# Side-chain preferences of a minibinder against a Bacillota thioredoxin family protein

An exposed tryptophan, just ahead of the CGPC motif typical of thioredoxins, was the most distinctive residue of the site studied here. The target was a thioredoxin family protein from Bacillota, possibly a single domain of it, and the binder was a 64-residue minibinder. All structures and effects on binding were computational predictions, and none was measured.

Target sequence: MAKRKVKRKRKLLYFMASWCGPCKHLREYYFDGLAAVFPGQVDFIDAEREPELARFYKVARIPLIVFLENGKEVKRYDGSQNFGFEEFEKFLMEGEANDNDKKNAENING

Starting binder sequence: MTVLEKLKELEKQGLVSIEKEKNDEGNIIYKVEFYDPDDPDAEPYIGYAIPDSDGNYFLIIAAN

Predicted structure:
Amino acid sequence: MAKRKVKRKRKLLYFMASWCGPCKHLREYYFDGLAAVFPGQVDFIDAEREPELARFYKVARIPLIVFLENGKEVKRYDGSQNFGFEEFEKFLMEGEANDNDKKNAENING
Amino acid sequence: MTVLEKLKELEKQGLVSIEKEKNDEGNIIYKVEFYDPDDPDAEPYIGYAIPDSDGNYFLIIAAN
């Protein structure tokens, strides 16, 4: 079996519900656009329709964004963190490339 | 104590209001309004108690 270092699969899970005004606003303001740029990498999950998934991620307050790398949560954003919207885009972009390989290649050539 | 039992205790204390609803899937869900006892002029925030496939309820609230 040939094992290769392949791009990391990074996704965002956006937990929301139809009764959540702030969820709809934030989705329309930013995350719909992000999903269009990164197709298949932003999942909008209605916590009422997906209660098992909401329970698995221990969703208690929405909107909630869970950062997945290869199917595993590596962090989450619930509004208490102080980082800008570019953090979401950066996360998804970095999943398509190996950061260490690019950095090492530049050092060797440079 | 279950989530619904905890919510009923809070309702007896006047800290929440609970309204029974049925969602599009036919499940019984509960709309919950949370009151701030330290600021009665504050808008209550909204949550829902939602059943999982085993019928156990968990609470999700909307951030303001």

In the starting model, the binder's fourth strand ran alongside the target loop containing A60, R61 and I62, and backbone hydrogen bonds from binder I61 and A63 joined the two chains. Binder Y48, I60 and A62 lay against the tryptophan, target W19, while binder F58 rested on target P51 and A54. The target's charged residues E48, R49, E52 and R55 made polar contacts with binder N23, the D24 and E25 pair, S53 and D52, respectively.

Each mutant carried one mutation in the binder and was compared with the template, meaning the best design up to that point.

## The binder's third and fourth strands

With L changed to Q at position 59, predicted binding trailed that of the template. Binder L59, on the fourth strand, had only grazed target V59 and A60, and the glutamine mutant could not be placed on the target with confidence. So small a contact seemed unlikely to account for the loss. The leucine may instead have supported the binder's own fold, a role that depends on both shape and hydrophobicity.

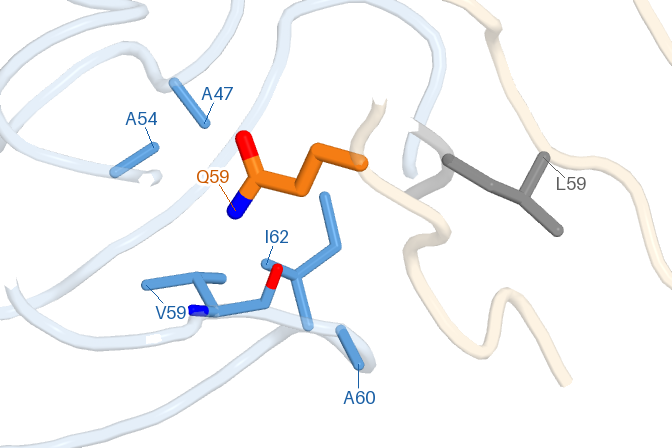
L to Q at position 59, overlaid on the template's pose near target V59, A60 and I62, with the old side chain in gray, the new one in orange and target residues in blue. Each close-up shows one of several predicted models, with close polar atoms joined by dashes; the text follows the consensus of the predictions, so the two can differ.

Predicted affinity after G to L at position 47 was greatly reduced. The glycine, on the third strand, had made marginal contact with target W19, and with leucine there the model found no reliable binding mode. Glycine has no side chain, so it lets neighboring groups come close to the backbone. A leucine probably crowded either the tryptophan or the surrounding binder residues.

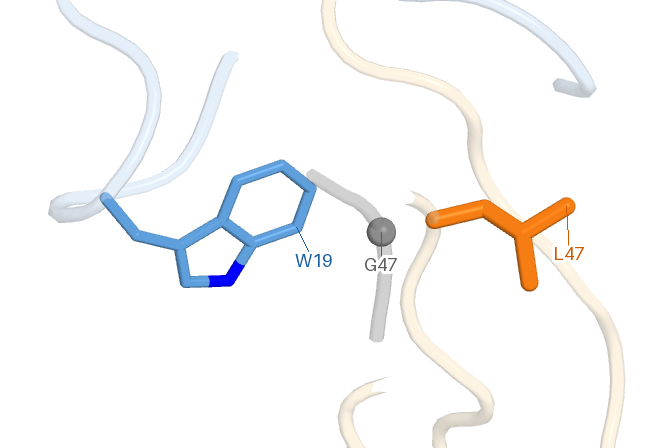
G to L at position 47, shown with target W19.

Carrying I to K at position 60, the binder was predicted to be severely impaired in binding. Binder I60 had been seated against target W19 and I62, a nonpolar surface well matched to a branched hydrocarbon side chain. The lysine mutant had no dependable pose. The likely cause was the cost of burying a charge among hydrophobic groups, together with the loss of the isoleucine's close fit.

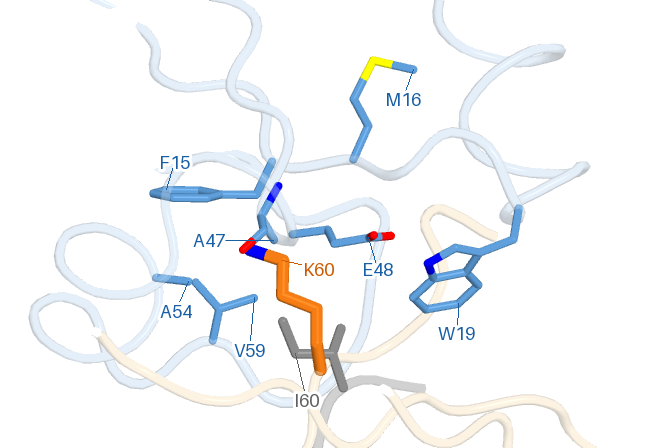
I to K at position 60, overlaid on the template's pose among target residues including W19, A47 and V59.

Computed binding of the mutant with N to D at position 56 fell below that of the template. Binder N56, on the fourth strand, had no consistent contact with the target, and the mutant's placement was uncertain. Although the mutation added a negative charge while barely altering shape, the contacts offered no explanation for the result.

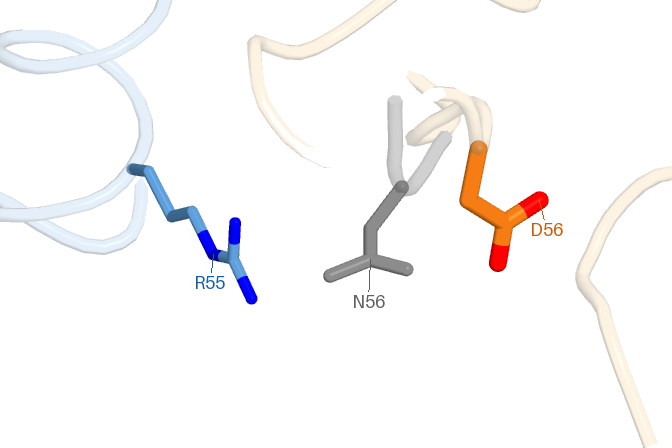
N to D at position 56, shown with target R55.

After L to F at position 59, modelled affinity dropped sharply. The leucine's light touch on target V59 and A60 again gave way to a complex that could not be modelled reliably. Phenylalanine is hydrophobic but flatter and bulkier than leucine, so hydrophobicity alone was evidently not enough. Together with the glutamine result, this suggested a need for an aliphatic side chain of leucine's shape, perhaps for packing within the binder. The starting design remained the template.

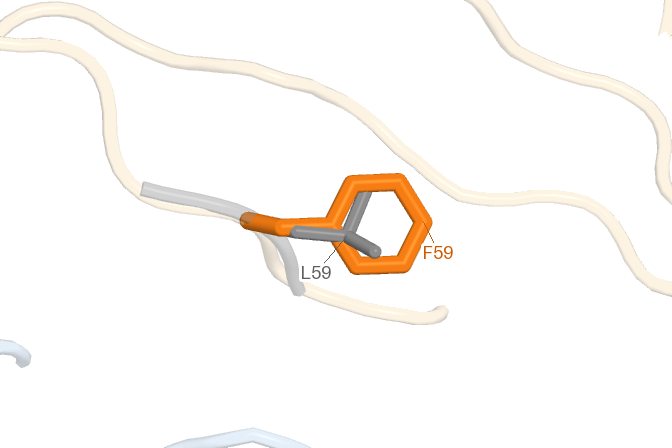
L to F at position 59, overlaid on the template's pose, with no target residue near enough to be drawn.

## The charged rim of the site

With I to R at position 29, the binder was improved in predicted binding. The isoleucine, on the second strand, had scarcely reached target E48, whereas the arginine formed a salt bridge with it. Binder F58 also gained contact with target R55. Arginine's length and positive charge suit an exposed glutamate, and the new ion pair was the most plausible source of the gain. This mutant became the template.

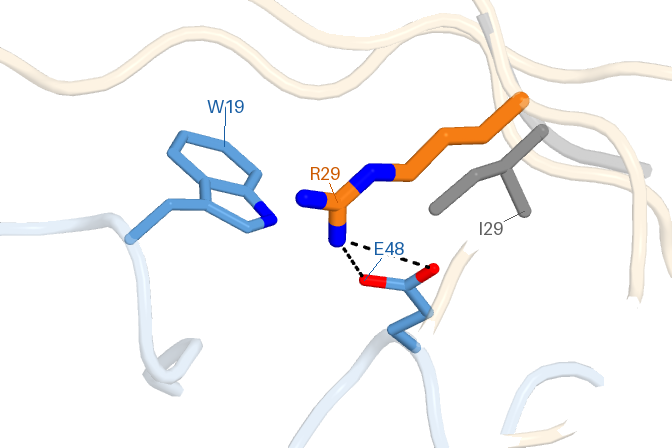
I to R at position 29, shown with target E48 and W19.

Predicted binding with D to H at position 52 lagged far behind that of the template. Binder D52, on the third strand, had rested on target P51 and formed a salt bridge with target R55. Histidine lay against R55 and hydrogen-bonded to it, but the ion pair and the P51 contact were gone, as was the contact of binder F58 with R55. The imidazole may have fitted poorly between the proline and the arginine, although these changes did not establish why the loss was so large.

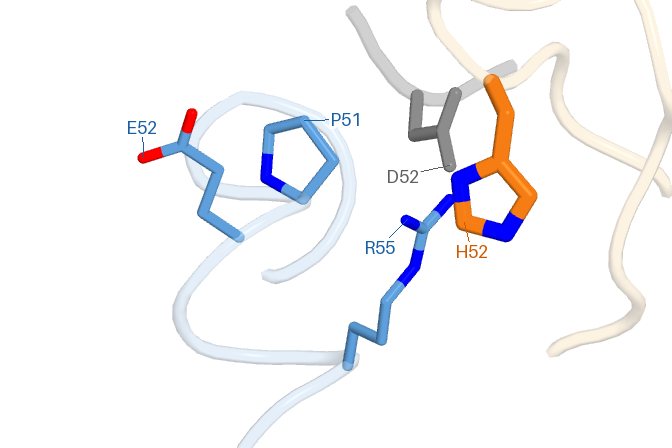
D to H at position 52, shown with target P51, E52 and R55.

Affinity after I to T at position 50 was predicted to be lower. Both side chains lay against target E48 from the third strand, so the differences appeared elsewhere. Binder N23 lost its hydrogen bond to target E48, binder S53 lost its backbone hydrogen bond to target E52, and binder F58 came away from target A54. The smaller, more polar threonine probably provided too little nonpolar bulk to hold this region in place.

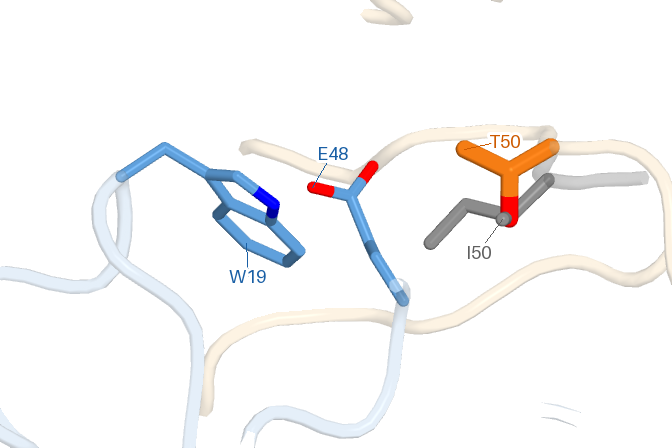
I to T at position 50, shown with target E48 and W19.

Carrying Y to E at position 45, the binder was computed to bind better than the template. The tyrosine, on the third strand, had only brushed target R61, while the glutamate formed a salt bridge with it. The gain came even though binder F58 lost contact with target R55. As at position 29, a marginal contact had been replaced by an opposite charge, which likely explained the result. E45 was carried forward alongside R29.

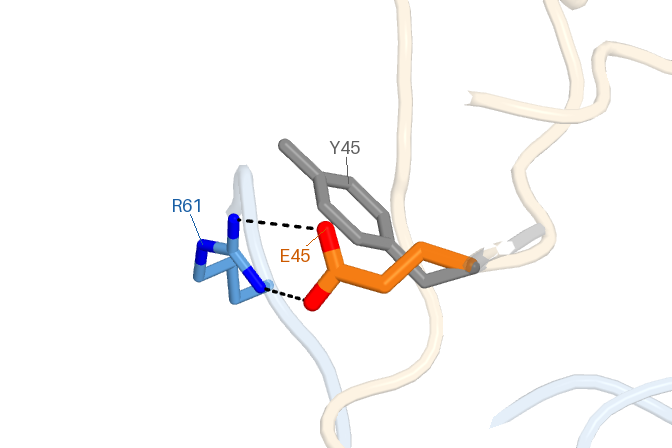
Y to E at position 45, shown with target R61.

Modelled binding of the mutant with I to F at position 50 resembled that of the template. Phenylalanine kept the isoleucine's contact with target E48 and extended to target A47. In addition, binder D52 settled against target P51 and binder F58 against target R55. These extra contacts brought no clear benefit, and I50 was retained. Read alongside the threonine mutant, the result suggested that the position needed a sizable hydrophobic side chain but was permissive about its shape.

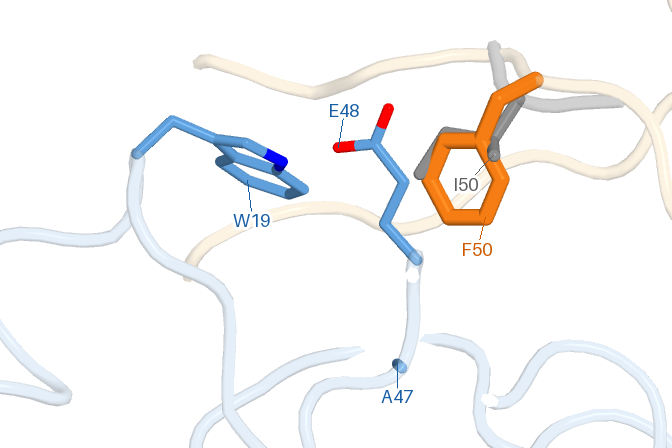
I to F at position 50, shown with target W19, A47 and E48.

Predicted affinity after R to M at position 29 was much reduced. Methionine was long enough to lie against target E48 but could not reproduce the arginine's salt bridge, and binder I60 lost a contact with target A47. Reaching the glutamate was apparently insufficient without a charge to pair with it.

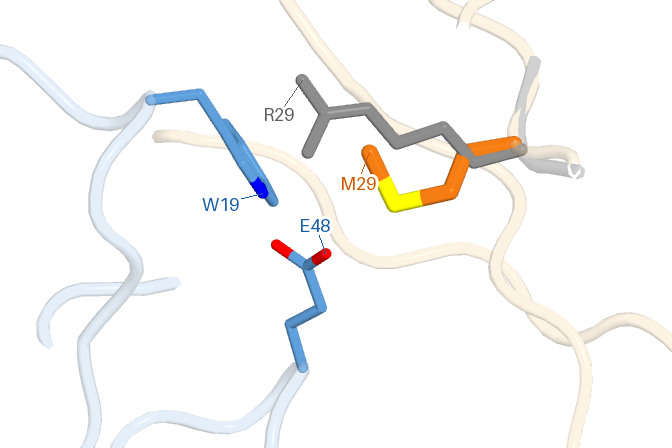
R to M at position 29, shown with target E48 and W19.

With R to I at position 29, which restored the starting residue, the binder was impaired in predicted binding. The salt bridge to target E48 was replaced by a glancing contact. This supported the value of the arginine in a template that also contained E45, and R29 stayed. Both uncharged residues were inferior to it, though the contacts did not make clear why methionine cost more than isoleucine.

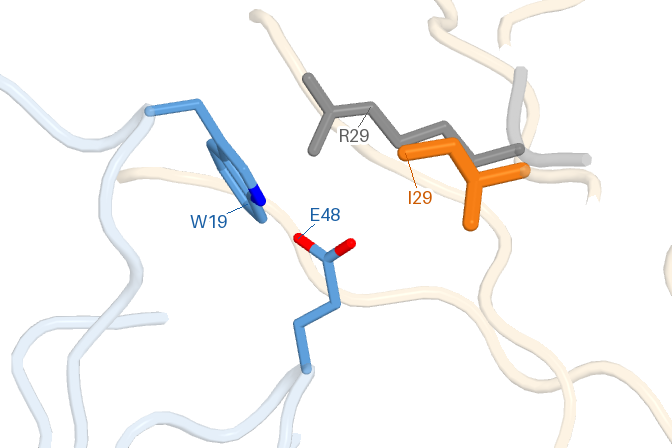
R to I at position 29, shown with target E48 and W19.

Computed binding with D to Y at position 52 was comparable to that of the template. The salt bridge with target R55 disappeared, but the tyrosine lay against both target P51 and R55, and binder F58 regained contact with R55. A broad aromatic ring can stack on proline and arginine, which may have offset the missing ion pair. Loss of charge alone therefore could not explain the histidine result, since tyrosine also lacked the charge but, unlike histidine, reached P51. D52 was kept.

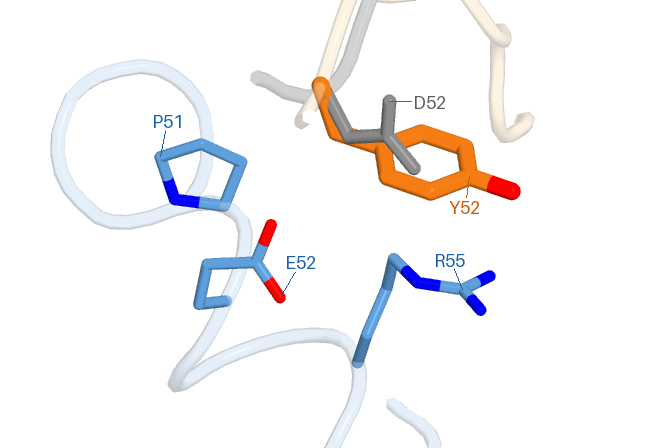
D to Y at position 52, shown with target P51, E52 and R55.

## The tryptophan and the flanking loops

Affinity after A to Q at position 63 was essentially unchanged in the prediction. This loop residue near the binder's C terminus kept its backbone hydrogen bond to target I62, and the glutamine added a hydrogen bond to target R61. The backbone bond did not require alanine, and an exposed side-chain bond probably gained little in competition with water. The mutation was not adopted.

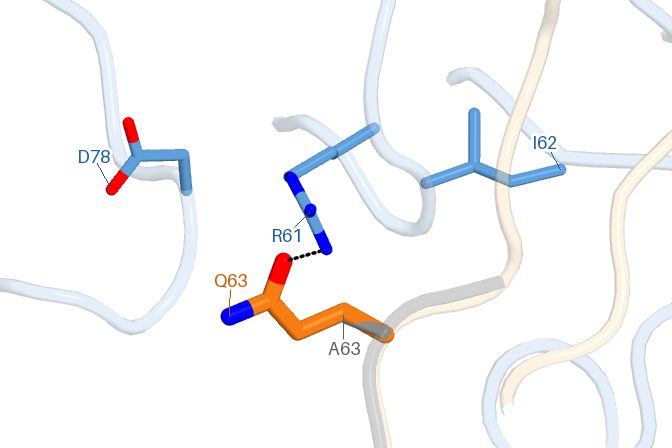
A to Q at position 63, shown with target R61, I62 and D78.

Carrying Y to F at position 48, the binder was predicted to bind about as well as the template. Either ring, projecting from the third strand, lay against target W19. The two residues differ only by a hydroxyl group, so the contact appeared to rely on the ring itself. The template kept Y48.

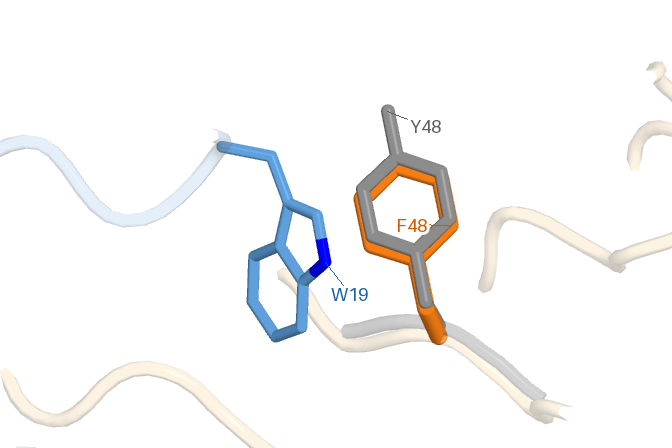
Y to F at position 48, shown with target W19.

Predicted binding of the mutant with S to Q at position 53 was similar to that of the template. The serine, in a binder loop, had hydrogen-bonded to target E52, whereas the longer glutamine simply rested against it. That hydrogen bond at the edge of the interface seemed either to contribute little or to be balanced by the new contact. S53 was left in place.

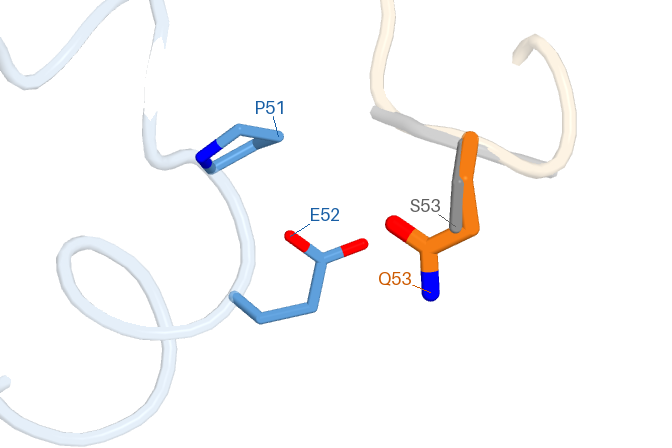
S to Q at position 53, shown with target P51 and E52.

Modelled affinity after I to L at position 46 was improved. The isoleucine, on the third strand, had been at the fringe of target W19, while the leucine packed against it. These residues have the same size and similar hydrophobicity, but leucine branches one carbon farther from the backbone. That geometry probably brought its methyl groups onto the indole ring. L46 joined R29 and E45 in the template.

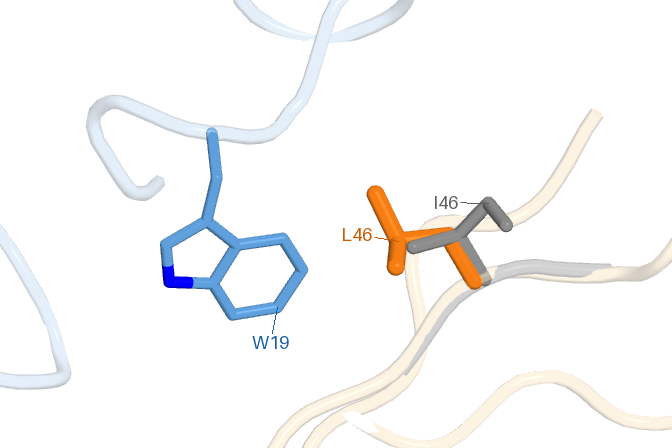
I to L at position 46, shown with target W19.

With A to L at position 62, the binder was heavily impaired in predicted binding. The alanine, on the fourth strand, had fitted against target W19 and C20. Leucine still touched C20 and reached target P22, but it lost W19, and binder L46 lost its contact with W19 as well. The larger side chain appeared to exceed the space beside the cysteine and to disturb packing around the tryptophan. A62 was retained.

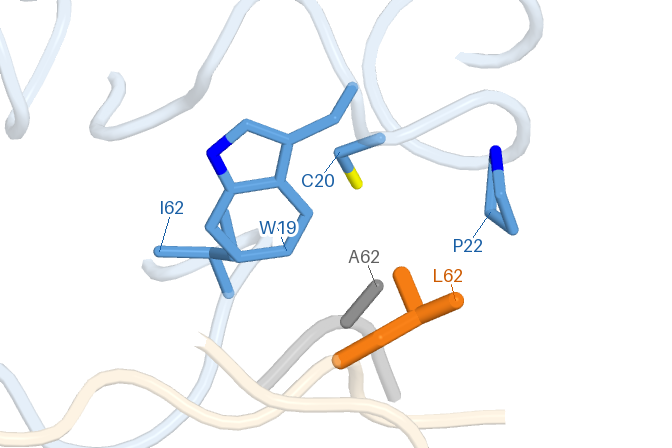
A to L at position 62, shown with target W19, C20, P22 and I62.

## The complete interface

The best design carried I to R at position 29, Y to E at position 45 and I to L at position 46. Its predicted binding was far better than that of the starting design, and its interface was modelled with confidence.

Final binder sequence: MTVLEKLKELEKQGLVSIEKEKNDEGNIRYKVEFYDPDDPDAEPELGYAIPDSDGNYFLIIAAN

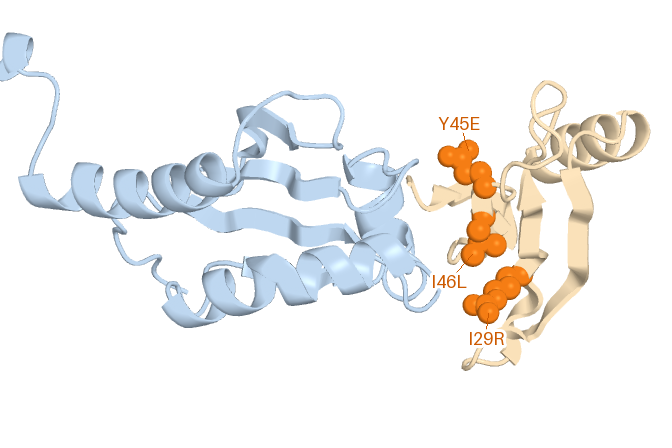
The final complex, with the target in pale blue, the binder in pale orange and the side chains that differ from the starting design as orange spheres.

The predictions favored a closely fitted nonpolar surface around target W19, made of leucine at binder position 46, an aromatic ring at 48, isoleucine at 60 and a small residue at 62, with glycine kept at 47. Beside this surface, the backbone of binder residues 61 and 63 paired with target A60 and I62, and binder F58 covered target P51, A54 and R55.

At the rim, the predictions favored opposite charges: arginine at binder position 29 for target E48, and glutamate at 45 for target R61. Position 50 accepted either isoleucine or phenylalanine, and position 52 either aspartate or tyrosine against target R55. Positions 53 and 63 tolerated glutamine without benefit.

The predictions disfavored added bulk at binder positions 47 and 62, a positive charge at 60, uncharged replacements at 29, threonine at 50 and histidine at 52. They also favored keeping binder L59 and N56, even though those residues made little or no contact with the target.